# Questions at the Interface: A Minibinder on a Bacterial Cupin-Domain Protein

The target is a cupin type-2 domain-containing protein from Bacteria.

Target sequence: MADTTLTKIDSRYSPTGPDGEKYLASGIHIAMRMWENEQPGEAKEPSVRPYETVGYVLQGRAELHLEGQMVLLEPGNSWVVPRGTSHTYKVLEAFSAVEATSPPAQVHGRDEE

Starting binder: SHLIRIPEDPAVALRYYLELMELAREGALRSLITEPDKDGVPMFNVRPRPDASDAALRAIRAMQ

Predicted starting complex, target first:
Amino acid sequence: MADTTLTKIDSRYSPTGPDGEKYLASGIHIAMRMWENEQPGEAKEPSVRPYETVGYVLQGRAELHLEGQMVLLEPGNSWVVPRGTSHTYKVLEAFSAVEATSPPAQVHGRDEE
Amino acid sequence: SHLIRIPEDPAVALRYYLELMELAREGALRSLITEPDKDGVPMFNVRPRPDASDAALRAIRAMQ
Repeated sequence: MADTTLTKIDSRYSPTGPDGEKYLASGIHIAMRMWENEQPGEAKEPSVRPYETVGYVLQGRAELHLEGQMVLLEPGNSWVVPRGTSHTYKVLEAFSAVEATSPPAQVHGRDEE
Repeated sequence: SHLIRIPEDPAVALRYYLELMELAREGALRSLITEPDKDGVPMFNVRPRPDASDAALRAIRAMQ
């Protein structure tokens, strides 16, 4: 049966995950999350995910470390984390961004190690 | 319309979110909107389709 649902998720009234991530709109093939006001700190241990991510920076600064390379992310920048790549972020200035994943990151345990 | 409080417990909130996304994927929903109630409490506002199954309706009510 086709999904014809009208969906609107307001980030001020959204489910929030244990790390503070806001779960925004989700379709069958793509879902969006928001990271808001992430504080500066050391990069976490790198992770590998079974999904592709694209992101867009709203405010702040962070380094994306991906497969031994690094790029600085600033407001207005967008980035890609290809499926299956080893990556992590290091927040330099309080960082807010939206990201979309395909397939949806929160479904079928895809965020579990 | 069915109004469901978005749980403060992140694990329960994620479970409700995933259940609602599955109902949408199955074609059971007309709409899924988040909004505050009159007191500012975050809510899922869920409208099932007229032909939603009894199982879908029970799943929604169980979250209320």

The structures and binding effects here are all computed estimates, and only an experiment could confirm them.

## Helix 1 over Y23 and Q106, and strand 2 near K8

Start with Y17 on the binder's helix 1. It packs on the target's P15, Y23 and Q106, and its side chain hydrogen-bonds to Q106 and to the backbone of L24. Would Y17P likely compromise the hold of the binder on the target?

Result: Unlikely; the predicted hold stays about the same, and the starting design remains the current lead. P17 keeps only the packing on P15, and the binder's L18 loses its packing on Q106, while L29 gains packing on T5. The contacts don't explain why so much can go at so little predicted cost.

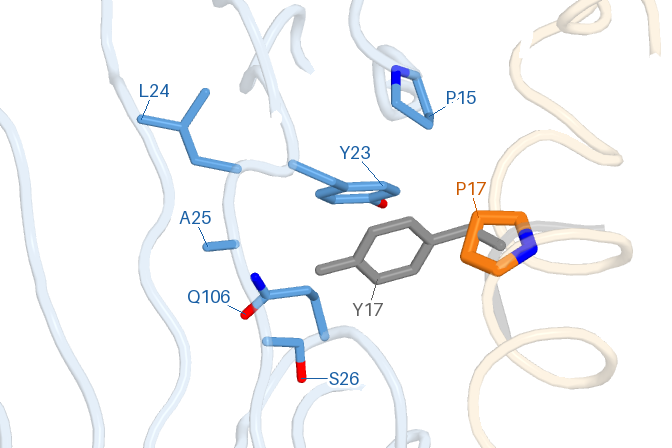
Y17P, with the old side chain in gray, the new one in orange and target residues including P15, Y23, L24 and Q106 in blue. These views use one predicted model apiece and draw its polar contacts as dashes; some don't hold up in repeat predictions, and the text doesn't count them.

Now strand 2. The binder's E35 makes only slight contact with the target's Y13. Which direction does the affinity for the target move with E35D, which keeps the negative charge but shortens the side chain?

Result: Downward, by prediction, so the edit is dropped. D35 does form a salt bridge with the target's K8, and M21 and R25 pick up new contacts. But neighboring T34 loses its packing on Y13 and its hydrogen bond to that residue's backbone, and Y17 loses Q106. Perhaps one new charge pair doesn't repay those losses.

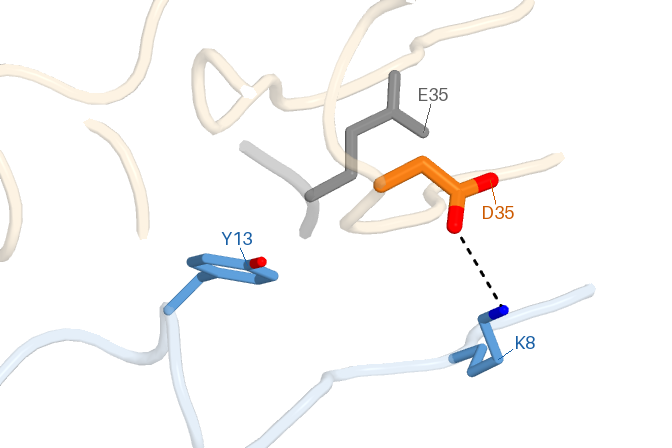
E35D on strand 2, drawn with the target's K8 and Y13.

Back on helix 1, the binder's L14 packs on the target's Y23 and Q106. Tell me whether the L14F mutant gains or loses affinity for the target.

Result: Neither; affinity is predicted to be about unchanged, and the current lead stands. F14 packs on the same two residues, though L18 loses Q106. One nonpolar side chain is standing in for another, which may be why little changes.

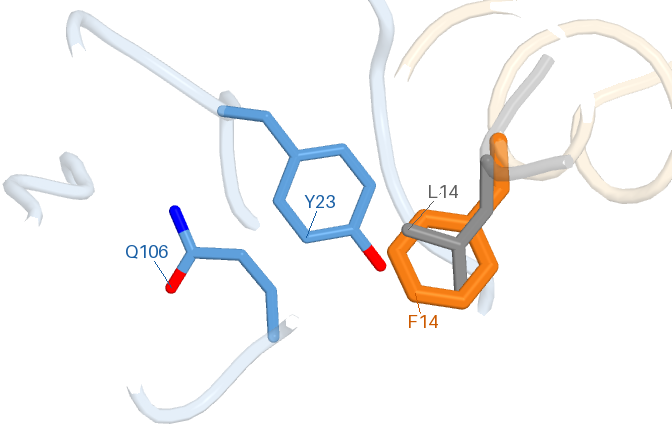
L14F on helix 1, drawn with the target's Y23 and Q106.

One turn along the helix, the binder's L18 packs on the target's Q106 and nothing else. Is L18R, which trades a nonpolar side chain for a long, positively charged one, likely to strengthen binding?

Result: Yes, likely; the mutant is predicted to bind better and becomes the current lead. R18 packs on V107, hydrogen-bonds to the backbone of Q106 and V107, and forms a salt bridge with E112. The likely reason is charge: arginine can pair with the acidic E112, and leucine cannot.

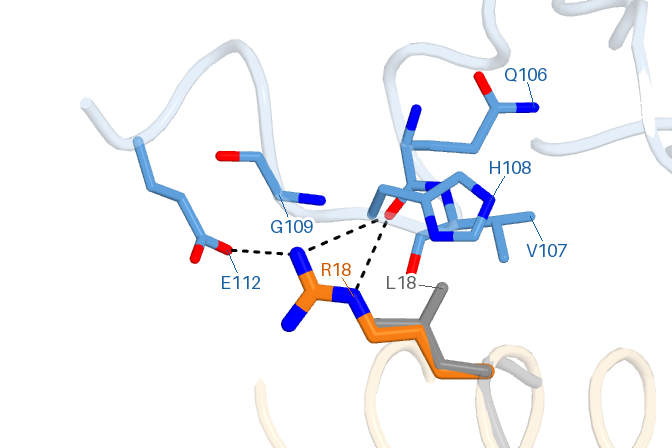
L18R on helix 1, drawn with the target's Q106, V107, H108, G109 and E112.

## The end of helix 1 near D3 and T5, and strand 3 at Y13

With R18 in place, move to the binder's A24, a small residue late in helix 1 that packs on the target's T5. Which better describes the A24K mutant: a stronger binder than the current lead, or a weaker one?

Result: A weaker one, by prediction, so A24 stays. K24 looks productive locally, with a salt bridge to the target's D3 and packing on D3, T5 and T7. Elsewhere, though, I6 loses S14 and P15, and P10 loses G17. The larger side chain may win its contacts at the expense of those.

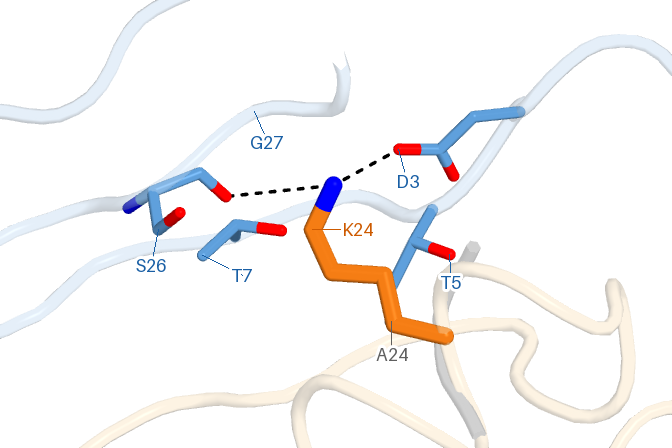
A24K on helix 1, drawn with the target's D3, T5, T7, S26 and G27.

On strand 3, the binder's P42 packs on the target's Y13. Would P42H likely compromise the hold of the binder on the target?

Result: Yes, the model expects a weaker hold, and P42 is kept. H42 still packs on Y13, but I6 loses its contact with S14. Histidine is more polar than proline, which may suit this packing spot less well.

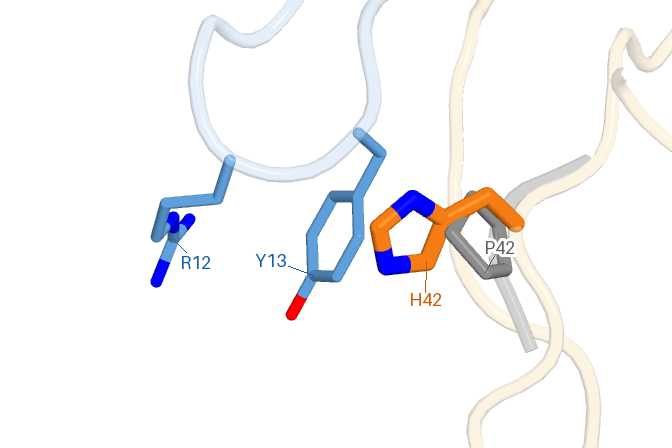
P42H on strand 3, drawn with the target's R12 and Y13.

Return to L14, still packed on the target's Y23 and Q106. Which direction does affinity move with L14M, a swap for a more flexible nonpolar side chain?

Result: Nowhere much; it is predicted to stay put, and the edit is not adopted. M14 keeps Y23 and loses Q106. Since methionine is also nonpolar, the contact with Y23 may be enough to hold the balance.

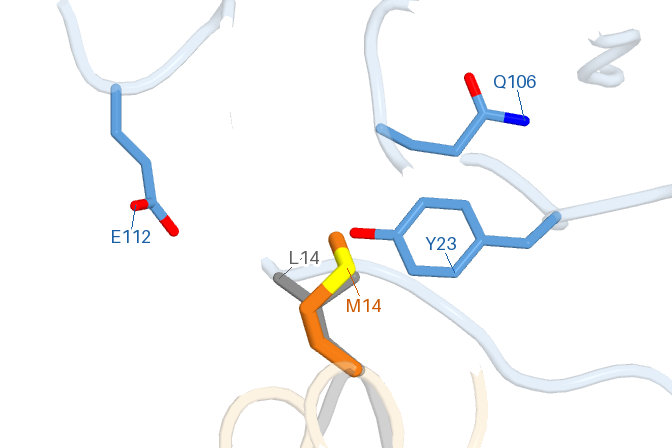
L14M on helix 1, drawn with the target's Y23, Q106 and E112.

## Strand 2 beside L6, and the outer helix

The binder's S31 sits on strand 2, between residues whose backbones pair with the target's strand, and it packs on the target's L6. Tell me whether the S31T mutant gains or loses affinity for the target.

Result: It gains predicted affinity, and S31T joins L18R in the current lead. T31 packs on L6 just as serine did, while R18 loses its hydrogen bond to the backbone of Q106. Threonine carries one more methyl group than serine, and that extra nonpolar surface probably suits leucine.

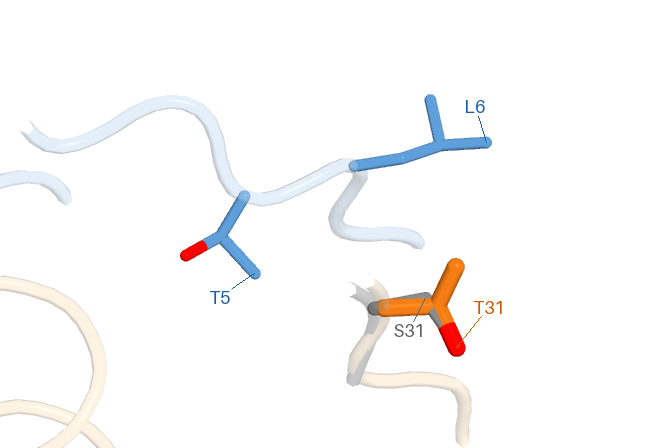
S31T on strand 2, drawn with the target's T5 and L6.

A24 comes up again, still packing on the target's T5. Is A24H, bulky and polar but not fully charged like lysine, likely to strengthen binding?

Result: No, it probably weakens it, and alanine stays. H24 hydrogen-bonds to D3 and T5 and packs on D3, T5, G27 and I28, yet P10 loses both G17 and P18. As with lysine, a larger side chain gains contacts nearby while P10 loses them, which hints that this spot prefers a small residue.

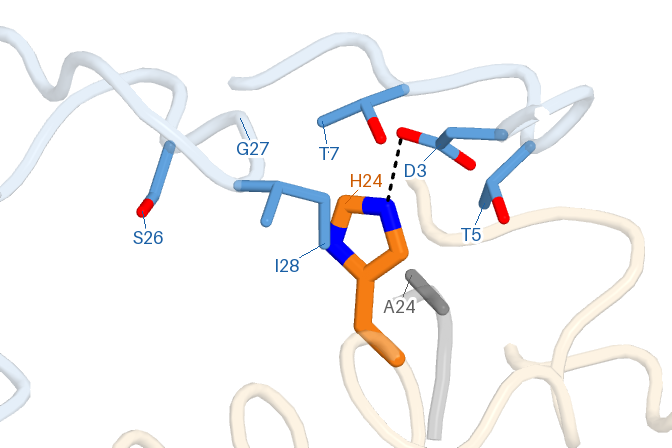
A24H on helix 1, drawn with the target's D3, T5, T7, S26, G27 and I28.

The binder's A11, near the start of helix 1, has no steady contact with the target. Which better describes the A11R mutant: a stronger binder than the current lead, or a weaker one?

Result: Neither; it is predicted to bind about equally well, and the lead doesn't change. R11 finds no steady contact either. A positive charge with no partner probably has little to offer.

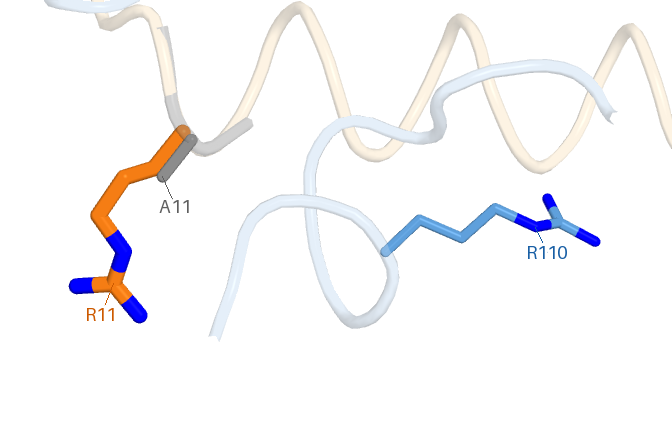
A11R on helix 1, drawn with the target's R110.

## The end of strand 2 at Y13, and the loop before it

The binder's P36, at the end of strand 2, packs on the target's Y13. Would P36V, another nonpolar residue, likely compromise the hold?

Result: Yes, and by a wide margin in the prediction; P36 stays. V36 still packs on Y13, and Y17, R18 and M21 each gain a contact. But I6 loses S14 and P15, and P10 loses G17. With the local contact intact, the harm more likely comes through those distant losses.

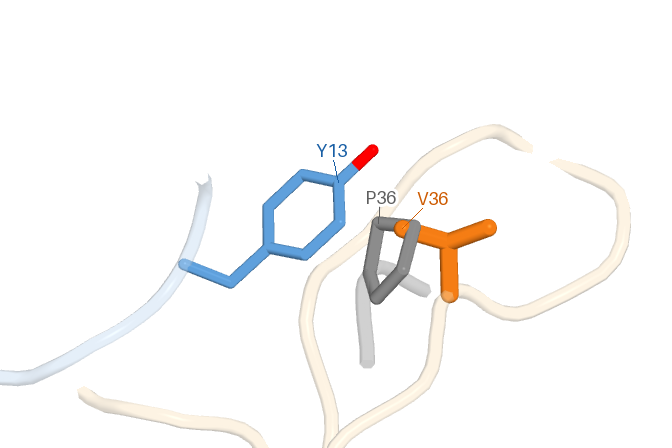
P36V on strand 2, drawn with the target's Y13.

At the same position, which direction does affinity move with P36A, which trims the side chain that packs on Y13?

Result: Nowhere much; the prediction is about level, and the lead holds. A36 keeps the packing on Y13, and no contact is lost elsewhere. That fits the idea that what matters here is leaving the rest of the interface undisturbed.

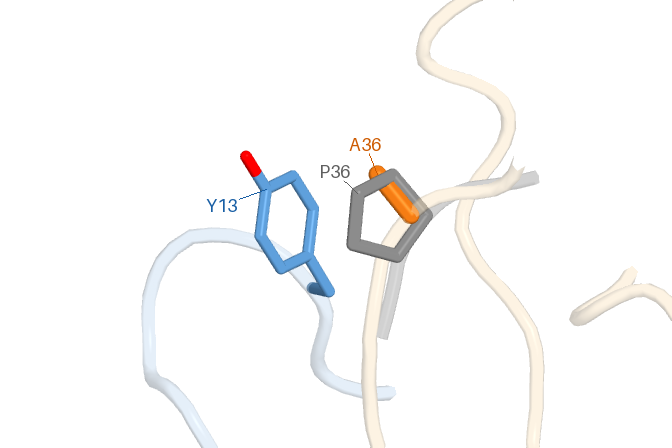
P36A on strand 2, drawn with the target's Y13.

In the loop between helix 1 and strand 2, the binder's G27 lies close to the target's M1 and A2 but hardly contacts them. Tell me whether the G27L mutant gains or loses affinity.

Result: It loses a great deal of predicted affinity, and glycine stays. L27 packs on M1 and D3, R18 and M21 each gain a contact, and no contact is listed as lost. The contacts therefore don't explain the drop; one possibility is that a large side chain crowds a place where glycine had none.

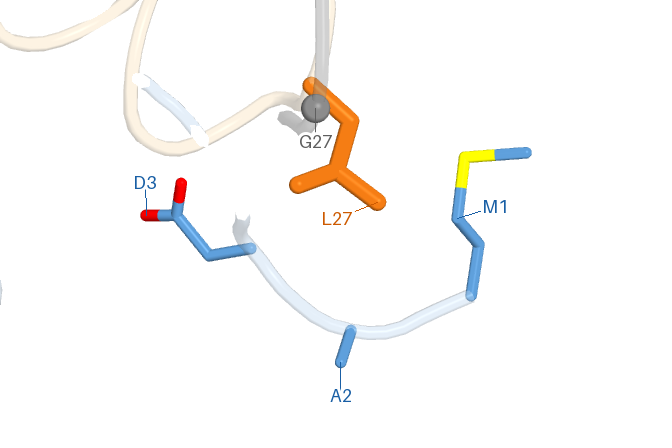
G27L in the loop, drawn with the target's M1, A2 and D3.

The binder's T34 is busy. On strand 2, its backbone pairs with that of the target's K8, its side chain hydrogen-bonds to the backbone of D10 and Y13, and it packs on I9 and Y13. Is T34L likely to strengthen binding?

Result: No, it probably weakens it severely, and threonine is kept. L34 keeps the backbone pairing with K8, adds one with D10, and also packs on S14. However, leucine's side chain cannot hydrogen-bond, so threonine's two such bonds disappear. I6 and P10 also lose contacts, so the blame may be shared.

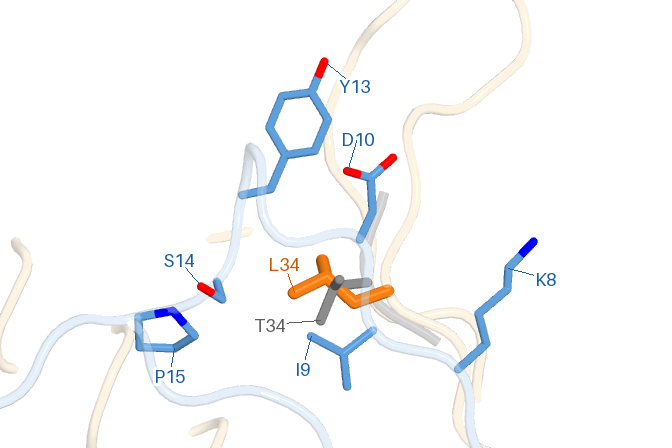
T34L on strand 2, drawn with the target's K8, I9, D10, Y13, S14 and P15.

## Both ends of the helix, and P36 once more

L14F returns, this time in a lead that carries R18 and T31, where L14 packs on the target's Y23 alone. Which better describes this mutant: a stronger binder than the current lead, or a weaker one?

Result: A weaker one, by prediction, so leucine stays. F14 packs on both Y23 and Q106, and Y17 gains a hydrogen bond to Q106. The contacts improve while the prediction worsens, so they don't explain it. The same edit came out about level in the starting design, so its effect seems to depend on its surroundings.

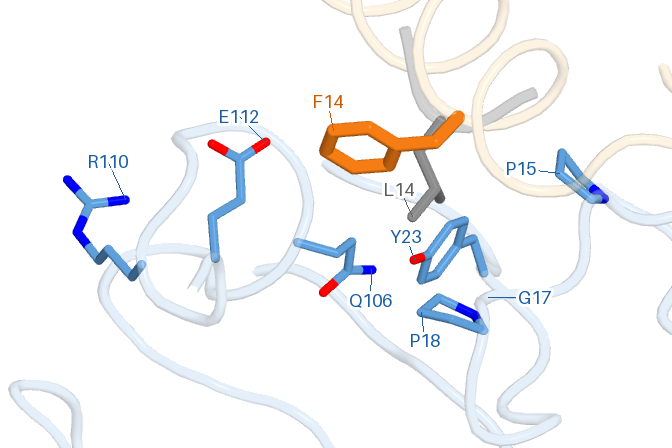
L14F on helix 1, drawn with target residues including P15, Y23, Q106 and E112.

P36 still packs on the target's Y13. Would P36M, with its long, flexible nonpolar side chain, likely compromise the hold?

Result: Yes, with a large predicted loss, and the edit is left out. M36 keeps Y13, but I6 loses S14 and P15 and P10 loses G17, the same losses seen with valine. Alanine, which keeps those contacts, is tolerated, so the losses are a plausible cause.

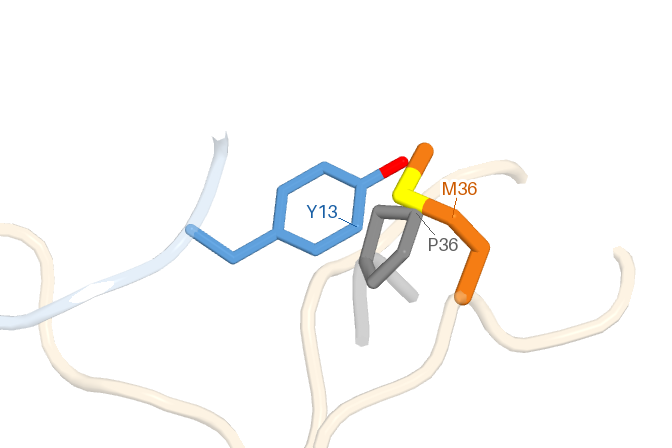
P36M on strand 2, drawn with the target's Y13.

At the start of helix 1, the binder's P10 packs on the target's G17 and P18. Which direction does affinity move with P10S, which brings in a hydroxyl group?

Result: It barely moves, by prediction, and proline stays. S10 keeps both packing contacts and adds hydrogen bonds to the backbone of T16 and G17. Serine offers less nonpolar surface than proline, which may offset the new bonds.

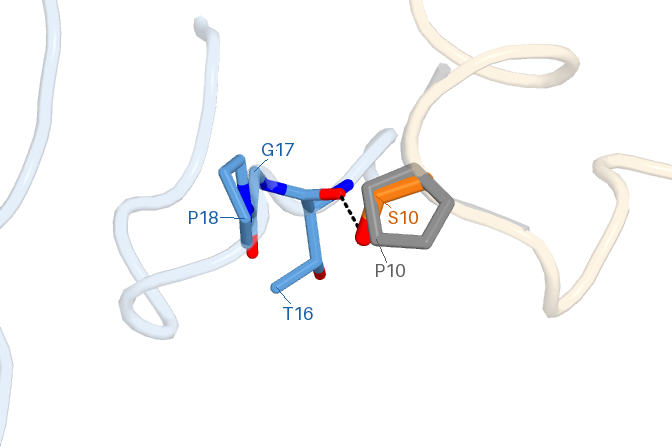
P10S on helix 1, drawn with the target's T16, G17 and P18.

Late in helix 1, the binder's R25 packs on the target's I28. Tell me whether the R25Q mutant, which loses the positive charge, gains or loses affinity.

Result: Neither; predicted affinity is about unchanged, and the current lead stays as it is. Q25 packs on I28 as before, and L14, Y17 and R18 each gain a contact. The charge probably counts for little here, since R25's steady contact is with a nonpolar residue.

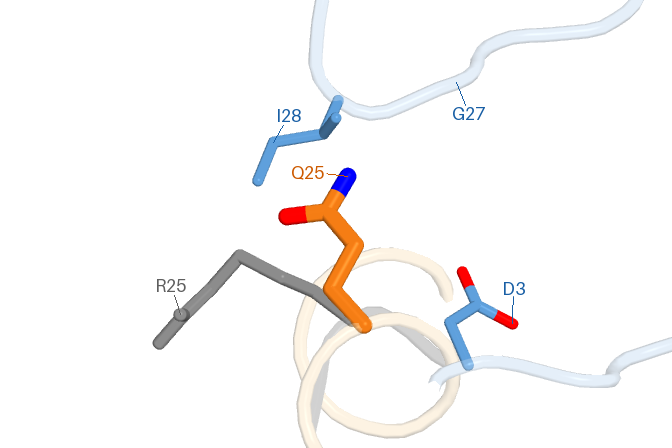
R25Q on helix 1, drawn with the target's D3, G27 and I28.

## The finished interface

The best design is the starting binder with two edits, L18R and S31T. It is predicted to bind far better than the start, with a confidently modelled interface.

Final binder: SHLIRIPEDPAVALRYYRELMELAREGALRTLITEPDKDGVPMFNVRPRPDASDAALRAIRAMQ

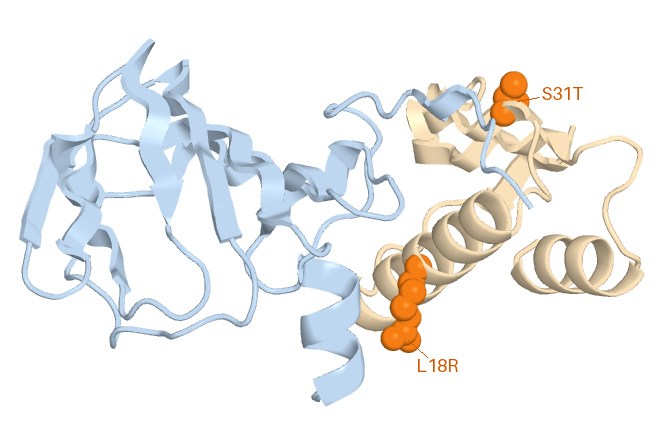
The whole final complex, with the target in pale blue, the binder in pale orange and the side chains that differ from the start as orange spheres.

## What this target wants from a binder

The predictions favor a strand that pairs with the target's L6 and K8, and a helix that lies across Y23 and V107. On the strand, position 31 favors threonine over serine against L6. Position 34 favors a side chain that is compact and able to hydrogen-bond, reaching the backbone of D10 and Y13. Position 36 accepts proline or alanine, but not valine or methionine.

On the helix, position 18 favors arginine, near V107 and the acidic E112. In the final model only its packing on V107 is steady, so the salt bridge deserves some caution. Position 14 wants a nonpolar side chain; leucine is the safe choice, since phenylalanine is level in one setting and worse in another. Position 24 favors small alanine over lysine or histidine, and the loop favors glycine at 27 over leucine.

What should a designer avoid? Mainly, judging an edit by its new contacts alone. Several edits gain a salt bridge, hydrogen bonds or packing and are still predicted to bind worse, often while I6 or P10 loses its hold around S14 to P18. Y17P warns of the reverse: contacts can vanish with little predicted change. Check the whole interface, then, and not only the edited residue.